Interviewer: The target is the high-potential iron-sulfur protein from Alteromonadaceae: MSHADRRKFLKMSGGALIGLTFSGVALRANAQEKVSPSDADAKALEYAEKSPVEGSTCSNCMYIDGAEGDAYRPCKAFAGRLVNSNGYCKIWVKLPG

The starting antibody Fv, numbered sequentially along each chain, is: VH: QVQLQQSGPELVRPGASVKMSCKASGYNFTYFYMHWVKQRPGQALEWIGMIEPLTGETTLNQKFRGKATLNVDKSSNTAYMQLSSLTSEDSAVYYCARLLPPIHYWGQGTTLTVSS VL: DIQMTQSPASLSASVGETVTITCRASENKRILLTWYQQKQGKSPQLLVYNANNLAEGVPSRFSGSGSGTQFSLKINSLQPEDFGGYFCQHDDYDYITFGGGTKLEVK

Modelled complex:
Amino acid sequence: MSHADRRKFLKMSGGALIGLTFSGVALRANAQEKVSPSDADAKALEYAEKSPVEGSTCSNCMYIDGAEGDAYRPCKAFAGRLVNSNGYCKIWVKLPG
Amino acid sequence: QVQLQQSGPELVRPGASVKMSCKASGYNFTYFYMHWVKQRPGQALEWIGMIEPLTGETTLNQKFRGKATLNVDKSSNTAYMQLSSLTSEDSAVYYCARLLPPIHYWGQGTTLTVSS
Amino acid sequence: DIQMTQSPASLSASVGETVTITCRASENKRILLTWYQQKQGKSPQLLVYNANNLAEGVPSRFSGSGSGTQFSLKINSLQPEDFGGYFCQHDDYDYITFGGGTKLEVK
Repeated sequence: MSHADRRKFLKMSGGALIGLTFSGVALRANAQEKVSPSDADAKALEYAEKSPVEGSTCSNCMYIDGAEGDAYRPCKAFAGRLVNSNGYCKIWVKLPG
Repeated sequence: QVQLQQSGPELVRPGASVKMSCKASGYNFTYFYMHWVKQRPGQALEWIGMIEPLTGETTLNQKFRGKATLNVDKSSNTAYMQLSSLTSEDSAVYYCARLLPPIHYWGQGTTLTVSS
Repeated sequence: DIQMTQSPASLSASVGETVTITCRASENKRILLTWYQQKQGKSPQLLVYNANNLAEGVPSRFSGSGSGTQFSLKINSLQPEDFGGYFCQHDDYDYITFGGGTKLEVK
């Protein structure tokens, strides 16, 4: 299992599984909040919900997390808050492979 | 205007524990991971781990499991690291850092001296 | 289990010379490569992020390059203030690893 897969697995099955009555929403509340382009940190990174750069989007960025195909996905650059998969920011780096 | 202000130097005996702090200001504390880094005199930096301030979820370098414990107090925008079972090998400068480009912020460092 | 091999460990050079420092990753993985300068007794200072992006306020005589497993920091026309410590940093999403460092000294 790759290092990234192990991390994703741990987030999905962490200690909250002891209390299986807990909602996953409560465990990932911050990660479910969408980044607003007007947020101070989003402005600093020049985050846009639609990429102005052909071929470069959040969906193929090194910082992306979450499931491929989801319209909004967690981003490490925003501590797990959701970015638009078609978005872009100035620290974009191509995800290998 | 972003600042990471670390607690002052510590002089402790072997076998003790120490807790050091890193107070963040000038940004939304829960929006960024907080990292901890060790540097012994004249040596390379060693990553200890990171913590998500909103959730308290941590990721530690395996070398520091059982040695370091990371916590936050969201109401005071303060990250904490506790080091246990101290030995002379733990004598170092310890940094907290926000390591998201294009700008990194590092605390000024906390010097820990473990001495009989 | 990514290891970063930084070379050289020490380097002597004169003002006006051009020097290159390298970092090699043990595996070709998801790598966010960073270069720092560290003066003695000070916190690290960001020079280059994501392999080749110059941080704000860093002189243009600094440049980063590389991809995959091989990365370089080049300093053109060394100035007196450039002598000190240099480190690379790798971030593979889950872990951060630092290179062993390079001490750049005046000849």

Designer: All the structures and binding effects here come from computation, not measurement.

Interviewer: The first trial is L:Leu32Met, in CDR-L1. What happens?

Designer: Predicted affinity decreases sharply. L:Leu32 rests against target Met62, Tyr63 and Val93, whereas the methionine variant yields no reliable complex. Both side chains are hydrophobic, so shape may be what matters.

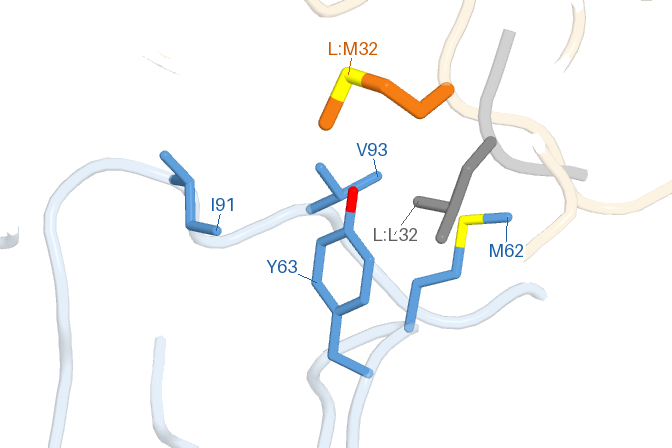
L:Leu32Met beside target Met62, Tyr63, Ile91 and Val93, with the old side chain gray, the new one orange and target residues blue. The close-ups each come from a single predicted structure, whose polar contacts are dashed; some don't hold up in repeat predictions, and the text doesn't count them.

Interviewer: What about L:Arg30Lys, in the same loop?

Designer: It is expected to be a much weaker binder. L:Arg30 hydrogen-bonds to the backbone of target Met62 and Ile64 and lies against Met62 and Leu95. With lysine, the binding position becomes uncertain. The charge remains, but lysine probably cannot reproduce the reach and hydrogen bonding of arginine's guanidinium group.

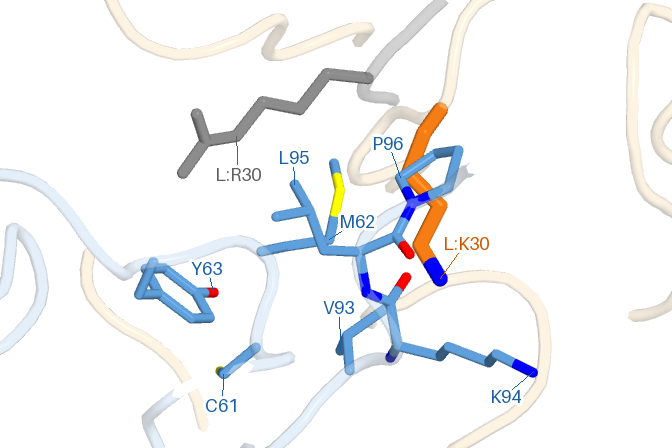
L:Arg30Lys laid onto the earlier pose, near target Met62, Tyr63 and Leu95.

Interviewer: And L:Leu32Ile?

Designer: The predicted effect is negative. Isoleucine keeps the contacts with target Met62 and Tyr63 but loses Val93, although L:Tyr93 gains a hydrogen bond to the Tyr63 backbone. Branching closer to the main chain may fit this patch less well.

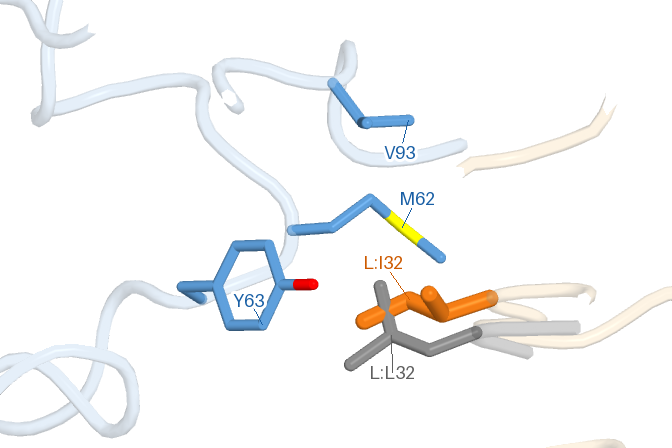
L:Leu32Ile with target Met62, Tyr63 and Val93.

Interviewer: How does L:Leu32Phe fare?

Designer: The modelled interaction gets far weaker, and no dependable pose replaces leucine's fit against target Met62, Tyr63 and Val93. Flexible, differently branched and aromatic replacements all fall short, which suggests a preference for leucine's particular shape. The starting Fv remains the working design.

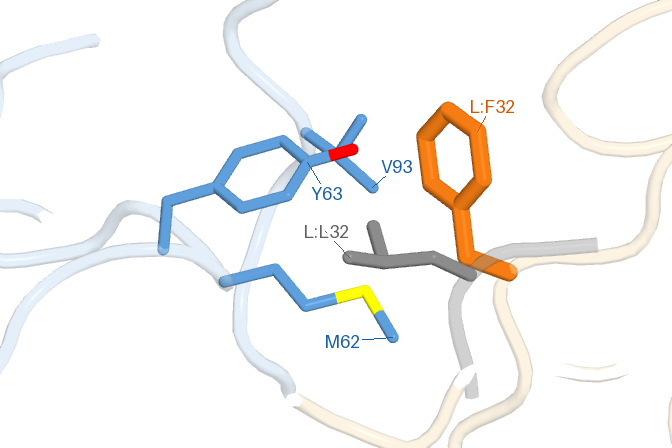
L:Leu32Phe with target Met62, Tyr63 and Val93.

Interviewer: What does H:Leu54Arg do in CDR-H2?

Designer: It is predicted to improve binding, and it joins the working design. Leucine simply leans on target Asn30. Arginine hydrogen-bonds to the backbone of Asn30 and Ala31, contacts Ala31 and forms a salt bridge with Glu33, so a long hydrogen-bond donor seems to suit this polar stretch. The pose also moves, and H:Tyr31 gains a backbone hydrogen bond to target Arg81.

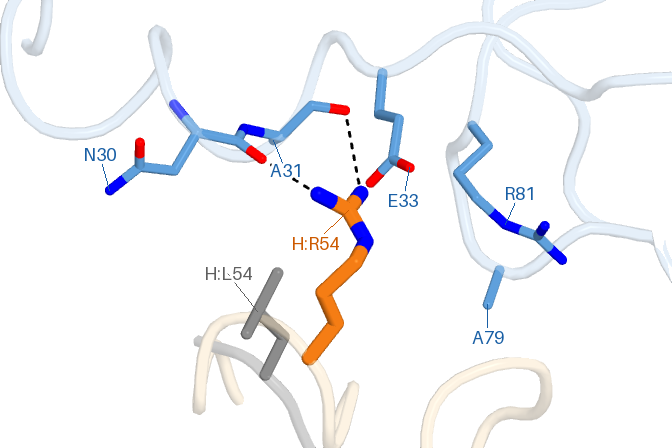
H:Leu54Arg with target Asn30, Ala31, Glu33, Ala79 and Arg81.

Interviewer: Next is L:Asp91Glu, in CDR-L3.

Designer: Predicted affinity is essentially unchanged, so aspartate stays. In the current pose it only grazes target Lys76, while the longer glutamate forms a salt bridge there. L:Asp94 also pairs with target Arg7, and L:Leu32 contacts target Val93. These additions bring no clear benefit, perhaps because charged groups pay for pairing by giving up water.

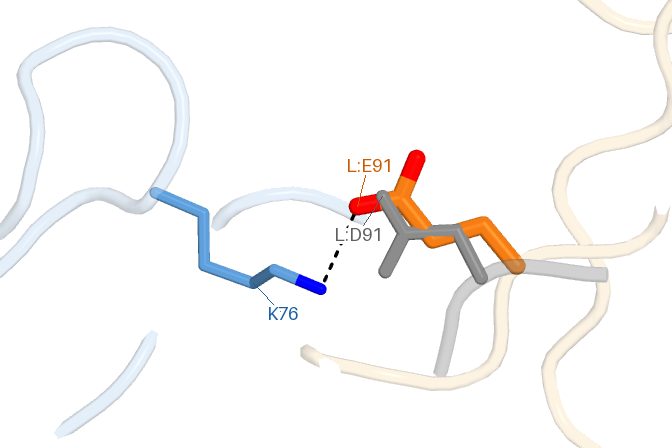
L:Asp91Glu with target Lys76.

Interviewer: What comes of H:Tyr31Thr + L:Asn50Phe?

Designer: The predicted effect is strongly negative. In CDR-H1, H:Tyr31 lies against target Asp39, Asp41 and Arg81. In CDR-L2, L:Asn50 hydrogen-bonds to target Tyr63 and touches Val93. The variant has no trustworthy pose, and this trial cannot separate removing one ring from adding the other.

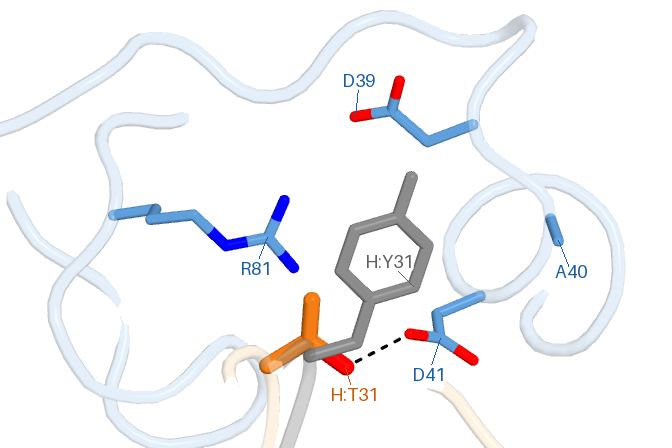
H:Tyr31Thr with target Asp39, Ala40, Asp41 and Arg81.

Interviewer: And H:Pro101Met + L:Tyr93Trp, in the two CDR3 loops?

Designer: This is expected to be a far weaker binder. Methionine, like proline, only brushes target Leu45, Tyr63 and Ile91. Tryptophan contacts target Tyr63 and Lys76 but lacks the backbone hydrogen bond L:Tyr93 makes to Lys76. The binder repositions: H:Leu100 gains contact with target Leu45 and H:Pro102 with Ile91, while H:Tyr31 loses its bond to Arg81. Extra bulk or a loosened loop could be responsible.

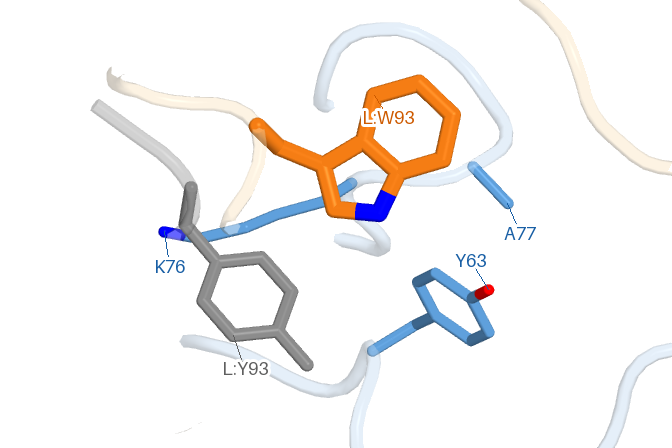
L:Tyr93Trp with target Tyr63, Lys76 and Ala77, the old binder laid onto the new pose.

Interviewer: What about H:Tyr31Thr alone?

Designer: Predicted affinity decreases steeply, with no credible complex. Threonine is probably too short to replace the ring lying across target Asp39, Asp41 and Arg81. This substitution is enough to account for the earlier paired result, leaving the effect of L:Asn50Phe unknown.

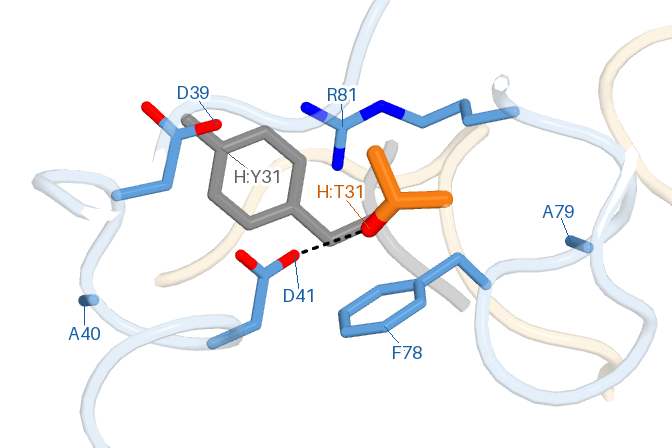
H:Tyr31Thr with target Asp39, Asp41, Phe78, Ala79 and Arg81.

Interviewer: How does H:Tyr33Asn + H:Arg54Thr turn out?

Designer: The pair is predicted to impair binding severely. It removes the CDR-H1 ring resting on target Lys76 and Ala79, along with the arginine reaching Asn30, Ala31 and Glu33. The shorter side chains leave no convincing pose, and either loss, or both, might be the cause.

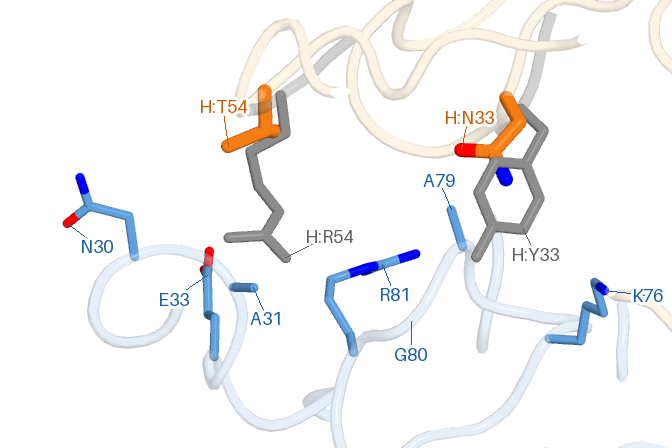
H:Tyr33Asn + H:Arg54Thr laid onto the earlier pose, near target Asn30, Ala31, Glu33, Lys76 and Ala79.

Interviewer: What happens with L:Asn50Asp?

Designer: The modelled interaction gets weaker. Aspartate still touches target Val93 but loses the hydrogen bond to Tyr63, and H:Tyr31 loses its bond to target Arg81. The shape hardly changes, so a negative charge may be unwelcome beside this largely hydrophobic surface. The working design still carries only H:Leu54Arg.

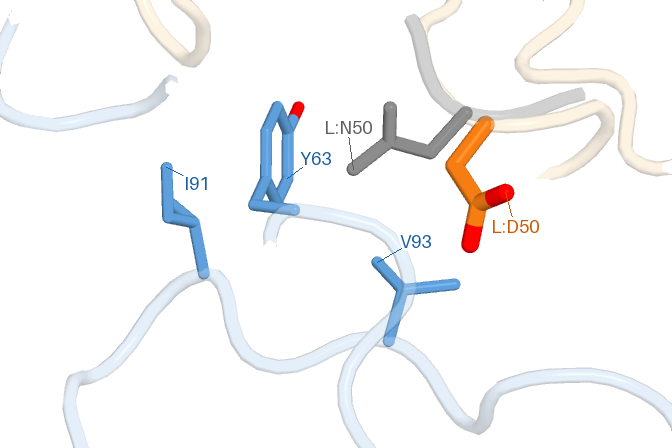
L:Asn50Asp with target Tyr63, Ile91 and Val93.

Interviewer: And H:Glu52Asn, in CDR-H2?

Designer: Predicted affinity increases greatly, and the substitution is kept. Glutamate merely sits against target Ala79, whereas asparagine hydrogen-bonds to its backbone. H:Arg54 now bonds to that backbone too and contacts target Asn30, while L:Leu32 regains contact with target Val93. A neutral amide can donate a hydrogen bond where a carboxylate cannot, which plausibly explains the gain.

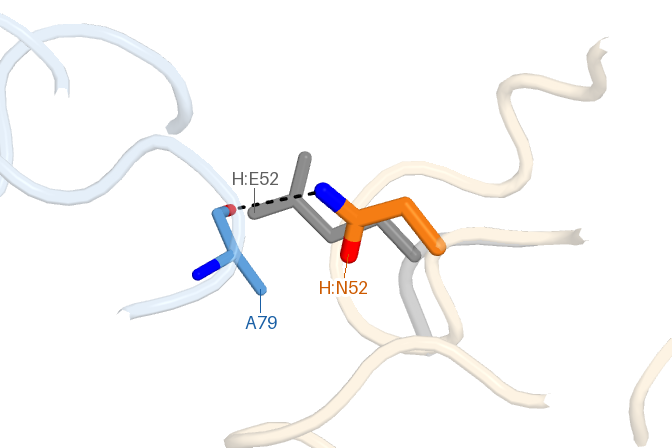
H:Glu52Asn with target Ala79.

Interviewer: What does H:Phe32Tyr + L:Tyr93Leu give?

Designer: The predicted effect is positive, and both enter the working design. H:Tyr32 keeps the CDR-H1 contact with target Asp41. L:Leu93 gives up tyrosine's hydrogen bond and contact with target Asp65 but reaches Met62, retaining Tyr63, Lys76 and the backbone bond to Lys76.

Elsewhere, L:Asp94 forms a salt bridge with target Lys76, and H:Arg54 settles against target Arg81 despite their like charges. L:Arg30 lets go of target Ile64 and Leu95, and H:Thr55 of Asn30. Leucine may suit the hydrophobic patch, but neither substitution can be credited alone.

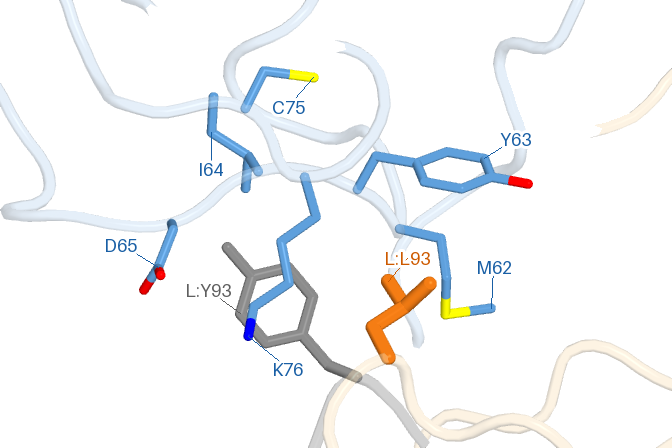
L:Tyr93Leu with target Met62, Tyr63, Asp65 and Lys76.

Interviewer: What about H:Pro102Ser + L:Asn50Glu?

Designer: The modelled interaction gets much weaker. The CDR-H3 proline skims target Leu45, Lys90 and Ile91, while serine skims Ala40 and Ala44. L:Asn50, by now resting only on target Val93, becomes a glutamate paired with Lys90. In the altered pose, H:Tyr31 trades target Asp41 for Glu33, and H:Arg54 leaves Arg81. The new salt bridge may come at the cost of a better overall fit, though the substitutions cannot be separated.

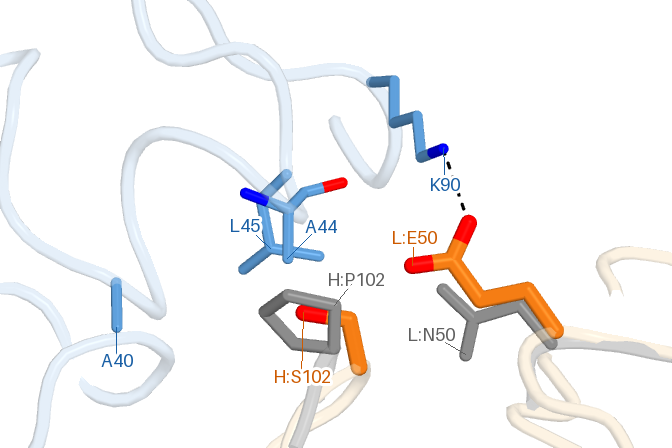
H:Pro102Ser + L:Asn50Glu with target Ala40, Ala44, Leu45 and Lys90, the old binder laid onto the new pose.

Interviewer: And H:Pro101Tyr + L:Asn50Asp?

Designer: It is predicted to impair binding heavily. Tyrosine presses on target Ala44 and Leu45, where proline made only glancing contacts, and aspartate leaves target Val93 for a salt bridge with Lys90. The binder shifts, with L:Arg30 bonding to the Lys90 backbone and H:Tyr31 exchanging target Asp39 and Asp41 for Glu33. L:Asn50Asp alone was already unfavorable in an earlier design, so the proline's share is uncertain.

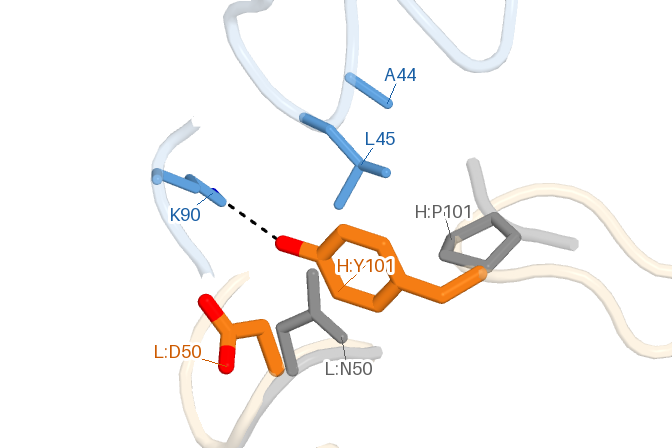
H:Pro101Tyr + L:Asn50Asp with target Ala44, Leu45 and Lys90, the old binder laid onto the new pose.

Interviewer: Which design comes out best overall?

Designer: The one carrying H:Phe32Tyr + H:Glu52Asn + H:Leu54Arg + L:Tyr93Leu. It is expected to be a much stronger binder than the starting Fv, and its interface is predicted with confidence.

Its sequence is: VH: QVQLQQSGPELVRPGASVKMSCKASGYNFTYYYMHWVKQRPGQALEWIGMINPRTGETTLNQKFRGKATLNVDKSSNTAYMQLSSLTSEDSAVYYCARLLPPIHYWGQGTTLTVSS VL: DIQMTQSPASLSASVGETVTITCRASENKRILLTWYQQKQGKSPQLLVYNANNLAEGVPSRFSGSGSGTQFSLKINSLQPEDFGGYFCQHDDLDYITFGGGTKLEVK

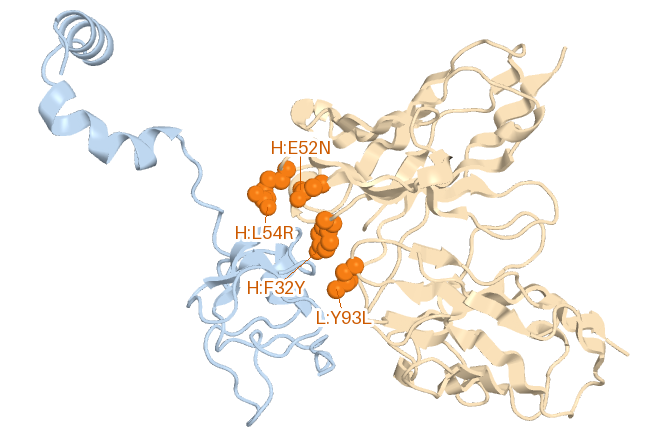
The final complex, with the target pale blue, the binder pale orange and side chains that differ from the start as orange spheres.

Interviewer: What does this target want from a binder?

Designer: On the heavy chain, the predictions favor an aromatic H:Tyr31 across target Asp39, Asp41 and Arg81, and hydrogen-bond donors at the Ala79 backbone: a neutral H:Asn52 and a long H:Arg54. H:Tyr32 on target Asp41, H:Tyr33 on Lys76 and Ala79, and H:Leu100 on Ala77 and Ile91 complete that side, though none is tested alone.

On the light chain, they favor leucine's shape at L:Leu32 against target Met62, Tyr63 and Val93, L:Arg30 bonding to the Met62 backbone, and a neutral L:Asn50 by Val93. L:Leu93, favored together with H:Tyr32, adds hydrophobic contact and keeps the backbone bond to target Lys76, which also pairs with L:Asp94.

They argue against shrinking H:Tyr31, replacing L:Arg30 with lysine, reshaping L:Leu32 or making L:Asn50 acidic. Replacing H:Pro101 or H:Pro102 also looks risky, though the evidence comes only from paired substitutions. An added salt bridge is no guarantee of higher predicted affinity, and the clearest gain comes with hydrogen bonds to the target's backbone.